The starting design was a 65-residue minibinder set against a bacterial Wzt C-terminal domain-containing protein.

Target sequence: MTQRPSALPIELVYSILCDDVRLEVGNKLTFVGVFSAIFVPHLPATILKFAVVHHWRGEGTYLSEVRILSPDRKQAIAASHPASFSIPPGGYADNVTIFANVTLPVTGTYVVQTLVNSALFHEQPLPVGLLSEEEARRFPLVPPIGDRVH

Starting binder: MTQLERMYEIGKEIAKRDDVESVSVDASKEGRAGFLTVVTKEKNGQIIISQIIMPLSEEEIELLD

Predicted starting complex, target first:
Amino acid sequence: MTQRPSALPIELVYSILCDDVRLEVGNKLTFVGVFSAIFVPHLPATILKFAVVHHWRGEGTYLSEVRILSPDRKQAIAASHPASFSIPPGGYADNVTIFANVTLPVTGTYVVQTLVNSALFHEQPLPVGLLSEEEARRFPLVPPIGDRVH
Amino acid sequence: MTQLERMYEIGKEIAKRDDVESVSVDASKEGRAGFLTVVTKEKNGQIIISQIIMPLSEEEIELLD
């Protein structure tokens, strides 16, 4: 975890990249397809959907924003709308940010940034690489096939 | 101000933006939480869904069906 020291009375307990998030009975979350890196047969590649989940503890009202930067940090390839959230004393907040139709143009380590009150709070690497030539031959890029097996 | 009232106020401000497709505030008595959901559609075709989930006070929960 690469949480920066903060004067704010909040803690980012975890930051998770996954394919999907499900809200279960009893206000529980299931993270589906947790990942640390993306590998594709060729680039550019458009990722149809993934999520970033933040679990906060502390108290107070804050402005949250999630950005995904290119490997050279010169471009935000995706950015959430800044959103205010409040944590009651002894409470929590969960922020689920779903990005759809995100195009990854190049290989490299992208950066998932979390901003609180417009200041950088946390960074998490998102490595993006190509499958090897042998792996790419085994798994060619094919549009999604309609039929799914059990 | 209650969490739900705070969420409604935040949602009203967000709904004024041109890139916002929808804003909703919901609550779950069973889940004991409120939900602020914002859907934006970016010019480049990206869709971003932000959902903030916050616990409600016992007083607020008692007011729900």

All structures and binding outcomes here were computed, and none was measured.

The binder's third strand ran alongside a target strand, with Ile47, Ile49, Gln51 and Ile53 making backbone hydrogen bonds to the target's Ala100, Ile98, Val96 and Asp94, respectively. Its first helix and the following loop lay over the target's stretch from His81 to Ser86. Each candidate carried one swap in the binder and was compared with the incumbent, the best design up to that point.

## Candidate 1: Q51H

Gln51, in the third strand, held the target's Val96 through backbone hydrogen bonding alone. With histidine there, predicted affinity rose, and this candidate became the incumbent. His51 kept the backbone pairing and rested against target Leu23 and Val96, while the binder's Phe35 reached target Asn27. The flat ring probably covered this nonpolar patch better than a flexible amide.

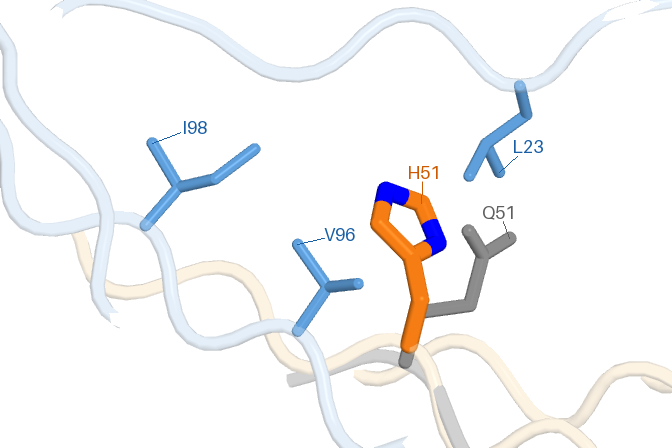
Q51H beside Leu23, Val96 and Ile98, with the old side chain in gray, the new one in orange and target residues in blue. In every panel, a dashed line is a polar contact in that particular model; the discussion ignores those that don't recur across predictions.

## Candidate 2: M54Y

Farther along the strand, Met54 lay against target Phe85 and Ser86. Tyrosine was predicted to be severely damaging, so methionine stayed. Tyr54 lost both contacts and only grazed target Tyr92, and the binder's Ile52 came off target Ala83. The rigid ring apparently could not settle where methionine had, and contacts gained elsewhere did not compensate.

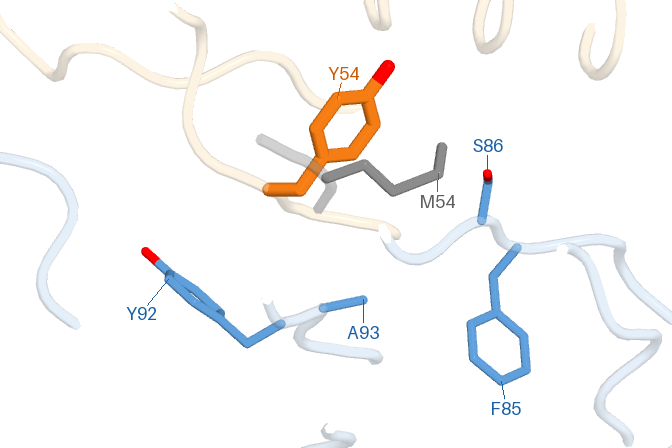
M54Y with target Phe85, Ser86, Tyr92 and Ala93.

## Candidate 3: I52S

Ile52, also in the third strand, touched the target's Ala83, Phe85 and Asn95. Serine was predicted to be tolerated, with no real change, and the incumbent stood. Ser52 gave up the packing but formed a hydrogen bond to Asn95, which may have offset the loss.

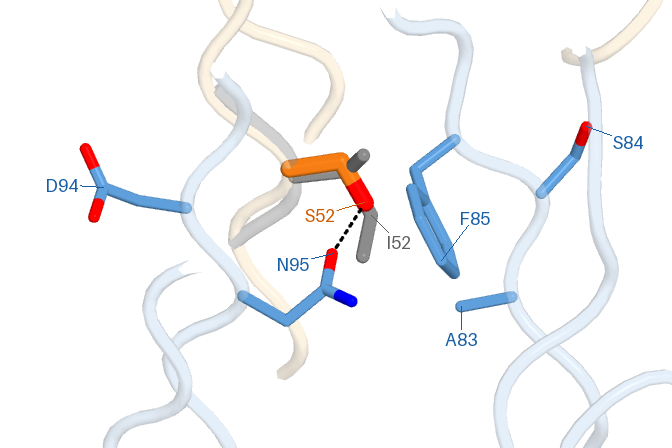
I52S among target Ala83, Phe85 and Asn95.

## Candidate 4: T40V

In the second strand, Thr40 made only glancing contact with target His81. The swap to valine was computed to be favorable and was carried forward. Val40 settled against His81, and the binder's Gln3 gained hydrogen bonds to target Ser84 and Ser86, although some other contacts lapsed. Valine has a methyl where threonine has a hydroxyl, which likely gave the histidine ring a better surface to rest on.

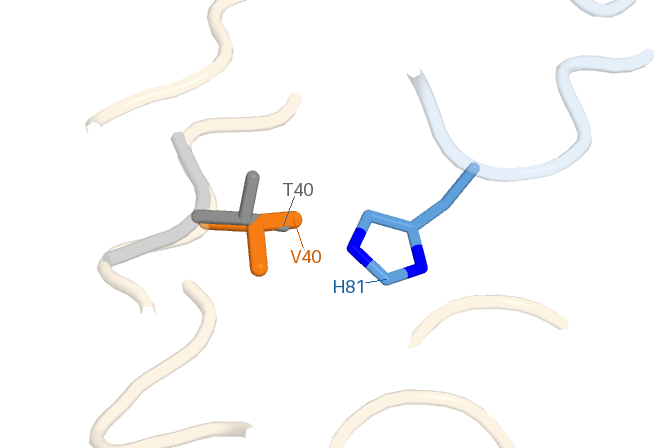
T40V next to target His81.

## Candidate 5: R17L

Arg17, in the loop after the first helix, also leaned on target His81. Predicted affinity fell with leucine, and the swap was dropped. Leu17 scarcely reached the histidine, suggesting that arginine's length mattered for covering it from this loop.

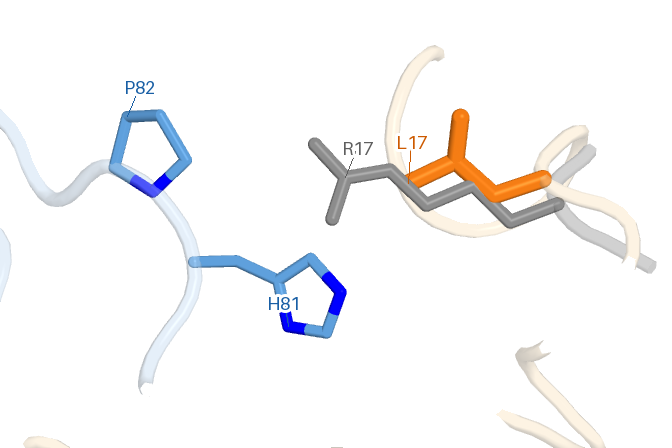
R17L near target His81 and Pro82.

## Candidate 6: I48S

Ile48 projected from the third strand onto target Ser80 and Phe99. Serine was computed to be strongly unfavorable and was not kept. Ser48 still touched both residues, so the contacts alone did not explain the drop. A small polar side chain probably buried much less of the phenylalanine ring.

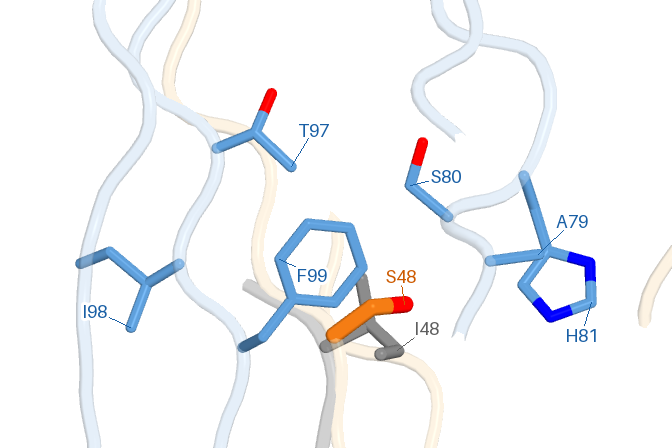
I48S with target Ser80, Phe99 and their neighbors.

## Candidate 7: M7Q

From the first helix, Met7 rested on target Ala83 and Ser84. Glutamine was predicted to be damaging, leaving the incumbent in place. Gln7 replaced that packing with hydrogen bonds to the backbone of target Pro82 and Ser84. Polar groups must shed water to form such bonds, and these may not have repaid that cost.

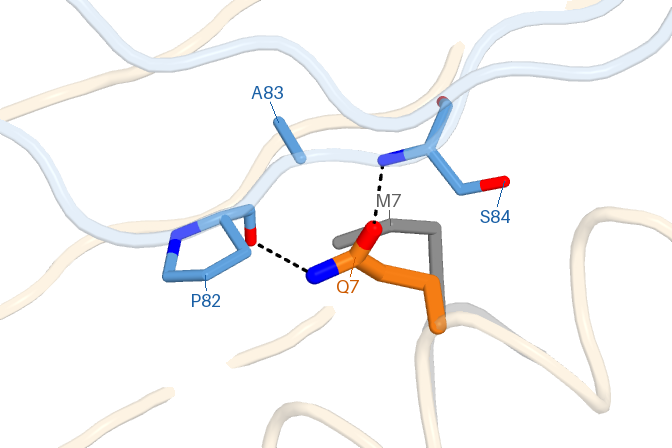
M7Q beside target Pro82, Ala83 and Ser84.

## Candidate 8: I53R

The third strand's Ile53 paired with the backbone of target Asp94 and lay against both it and target Leu29. Predicted affinity fell steeply with arginine, so isoleucine remained. Arg53 kept those contacts and added a salt bridge to Asp94, hydrogen bonds to target Asn27 and contact with target Tyr92. However, the binder's Ile52 and Met54 lost target Ala83 and Phe85, respectively. Fitting in the long, charged side chain may have disturbed more valuable packing next door.

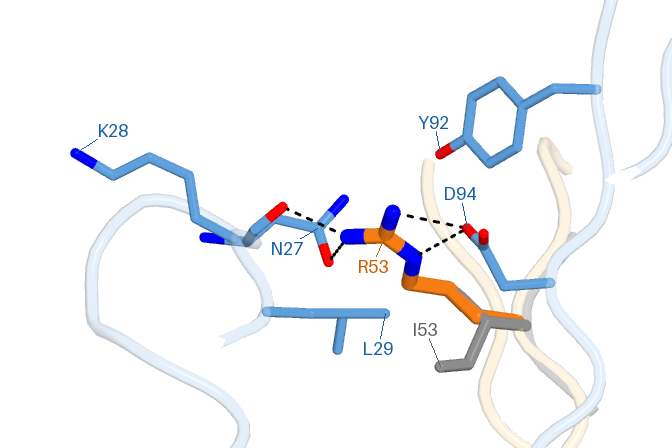
I53R among target Asn27, Leu29, Tyr92 and Asp94.

## Candidate 9: I52N

In this incumbent, the binder's Ile52 touched target Ala83 and Phe85. Asparagine was computed to be highly unfavorable and was discarded. Asn52 traded that packing for hydrogen bonds to target Asn95 and the backbone of target Ser84. Since serine had been tolerated, albeit in an earlier incumbent, polarity alone was an unlikely cause. The larger amide may have been harder to bury.

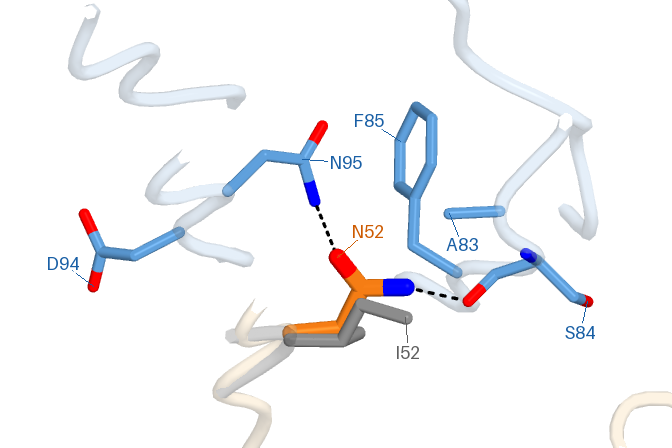
I52N with target Ala83, Ser84, Phe85 and Asn95.

## Candidate 10: R6L

Arg6, on the first helix, lay against target Ser84. On the swap to leucine, predicted affinity fell, and arginine was retained. Leu6 still met Ser84, but the binder's Met54 lost target Phe85, so the cost may have been indirect.

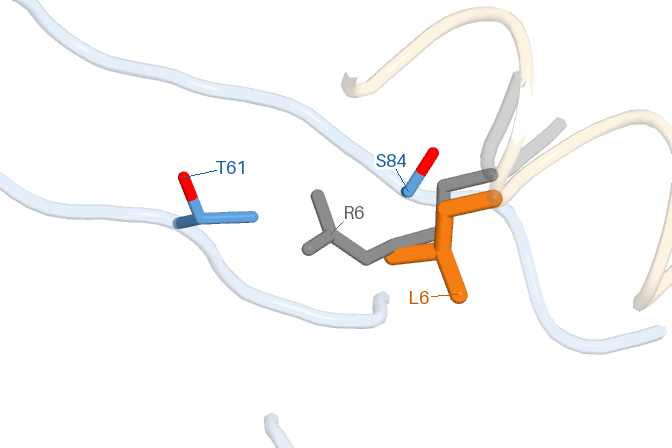
R6L near target Thr61 and Ser84.

## Candidate 11: H51N

The binder's His51 met target Val96 through both backbone pairing and packing. Asparagine was computed to be unfavorable, and the incumbent held. Asn51 preserved both interactions and added a hydrogen bond to the Val96 backbone. That bond was presumably worth less than the broader surface of the ring.

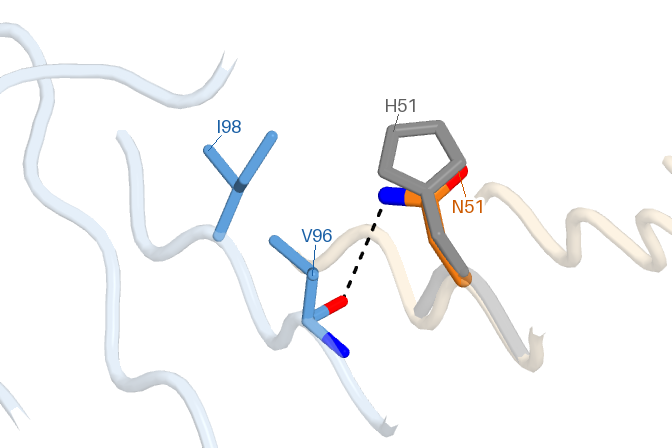
H51N beside target Val96 and Ile98.

## Candidate 12: V40F

Val40 sat in the second strand against target His81. Phenylalanine was predicted to be very damaging and was set aside. Phe40 still touched His81, but the binder's Gln3 lost its hydrogen bonds to target Ser84 and Ser86. The bulky ring may have shifted the way the helix sat on the target.

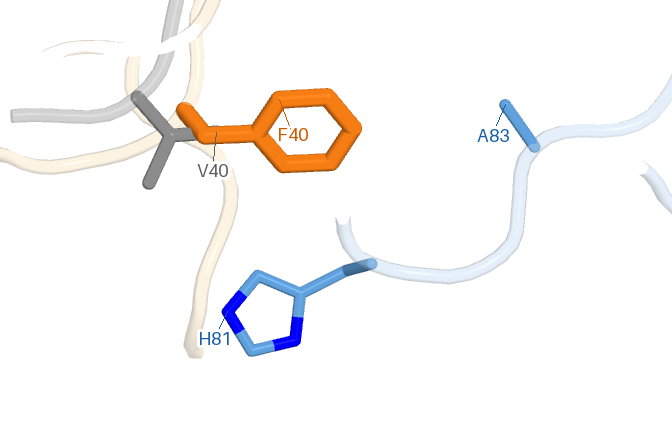
V40F with target His81 and Ala83.

## Candidate 13: I47A

Ile47, early in the third strand, paired through its backbone with target Ala100. Predicted affinity fell with alanine, which was not adopted. Ala47 kept the pairing, and the contacts offered no explanation. One possibility is that isoleucine, whose branched side chain favors strands, helped hold the binder's edge in shape.

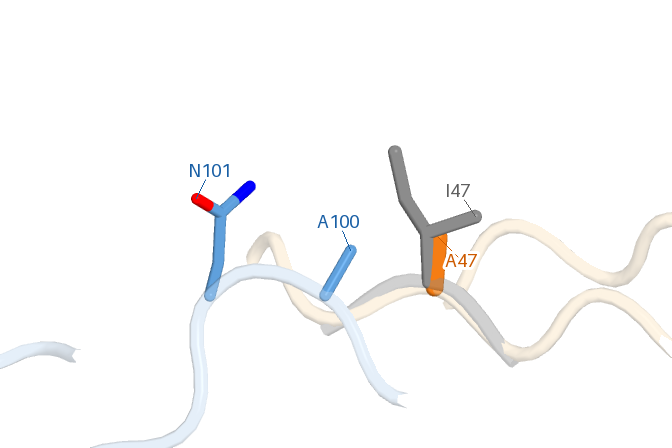
I47A next to target Ala100 and Asn101.

## Candidate 14: H51Q

This swap restored the starting glutamine where the binder's His51 lay on target Val96. It was computed to be unfavorable, so histidine stayed. Gln51 kept only the backbone pairing, and the binder's Met54 lost target Phe85 and Ser86. The result again pointed to the value of the ring's packing.

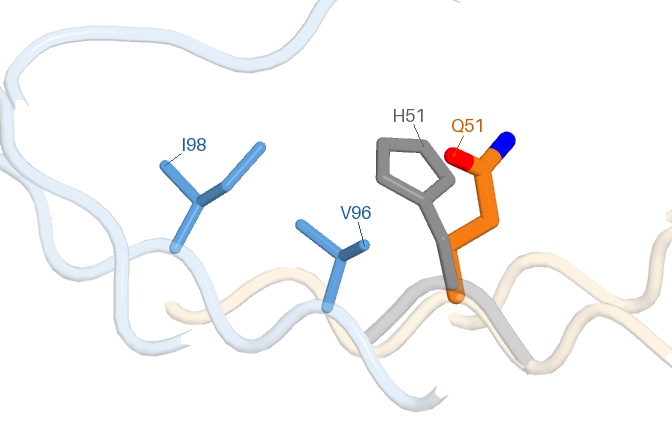
H51Q near target Val96 and Ile98.

## Candidate 15: Q3A

Near the start of the first helix, Gln3 formed hydrogen bonds to target Ser84 and Ser86 and rested against the latter. Alanine was predicted to be advantageous, making this candidate the incumbent. Ala3 bonded to Ser84 through its own backbone and touched target Phe85. The binder's Arg6 gained target Leu63, though its Met54 left Ser86. A smaller side chain probably let the helix sit closer.

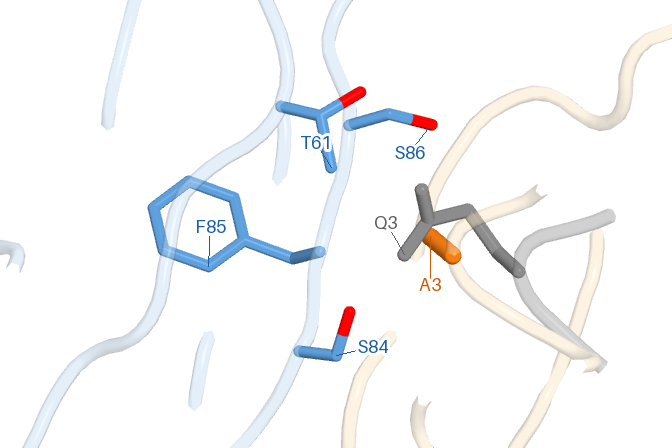
Q3A among target Thr61, Ser84, Phe85 and Ser86.

## Candidate 16: V40T

The binder's Val40, still against target His81, was returned to threonine. Predicted affinity fell sharply, and valine was kept. Thr40 hardly met His81, the binder's Ala3 lost target Ser84 and Phe85, and its Arg6 moved from target Leu63 to Thr61. Position 40 thus seemed to influence the seating of the helix as well as its own contact.

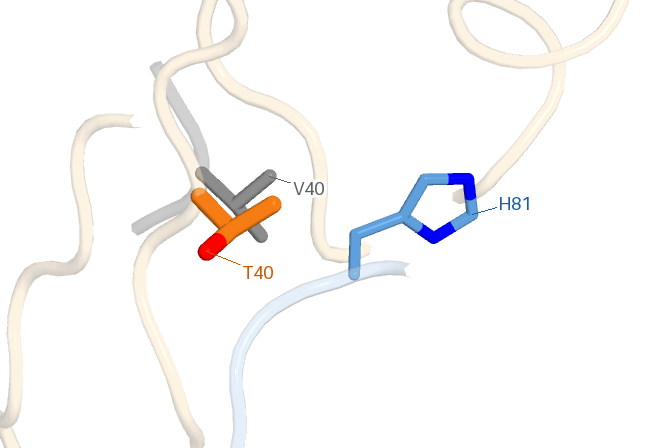
V40T beside target His81.

## Candidate 17: E30L

Glu30, in the first strand, only brushed target Asn27. Predicted affinity was essentially unchanged with leucine, and the incumbent remained. Leu30 made the same marginal contact, so this position was probably too peripheral for the change in charge to matter.

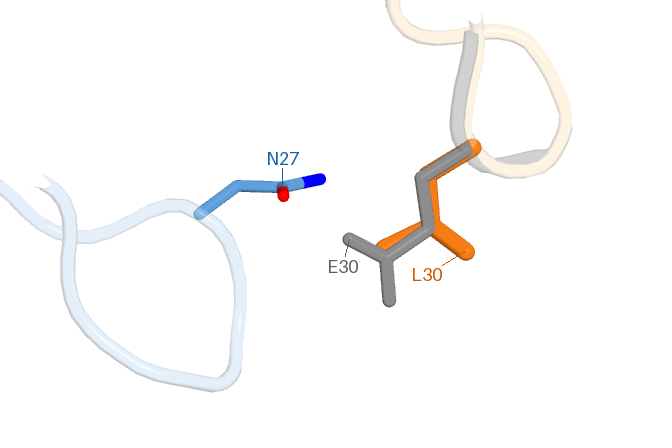
E30L near target Asn27.

## Candidate 18: R6F

On the helix, Arg6 now touched target Leu63 as well as Ser84. Phenylalanine was predicted to be damaging and was not carried forward. Phe6 left both for target Thr61, and the binder's Ile52 lost target Ala83. As with leucine, a nonpolar replacement seemed a poor substitute for arginine's long, flexible side chain.

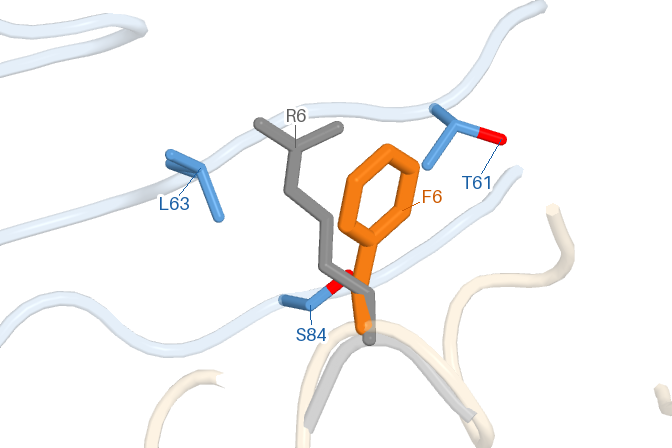
R6F with target Thr61, Leu63 and Ser84.

## The resulting design

The best design was candidate 15, which combined Q3A, T40V and Q51H. Its predicted affinity was far above that of the start, and its interface was modelled with confidence.

Final binder: MTALERMYEIGKEIAKRDDVESVSVDASKEGRAGFLTVVVKEKNGQIIISHIIMPLSEEEIELLD

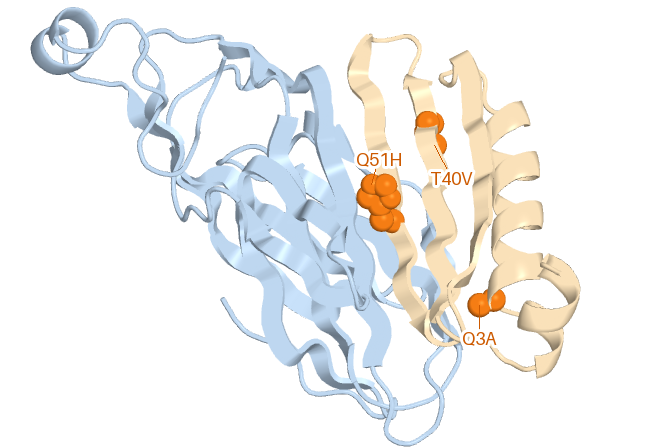
The final complex, with the target in pale blue, the binder in pale orange and the side chains from Q3A, T40V and Q51H as orange spheres.

The predictions favored a binder strand paired with the target from Asp94 to Ala100 and bearing mostly nonpolar side chains. These included Ile48 on target Phe99, Ile53 on target Leu29, a flexible Met54 on target Phe85, and Ile47, perhaps for strand shape. Position 51 did best with a histidine ring over target Val96, and position 52 accepted isoleucine or serine but not asparagine. Around target His81, the preference was for a compact, nonpolar Val40 and a long Arg17. On the binder's helix, it was for a small Ala3, with Arg6 and Met7 retained.

The predictions argued against bulky aromatic rings at binder positions 6, 40 and 54, and against polar replacements at 7, 40, 48 and 53. On this surface, close-fitting packing was generally computed to be worth more than extra hydrogen bonds or a salt bridge.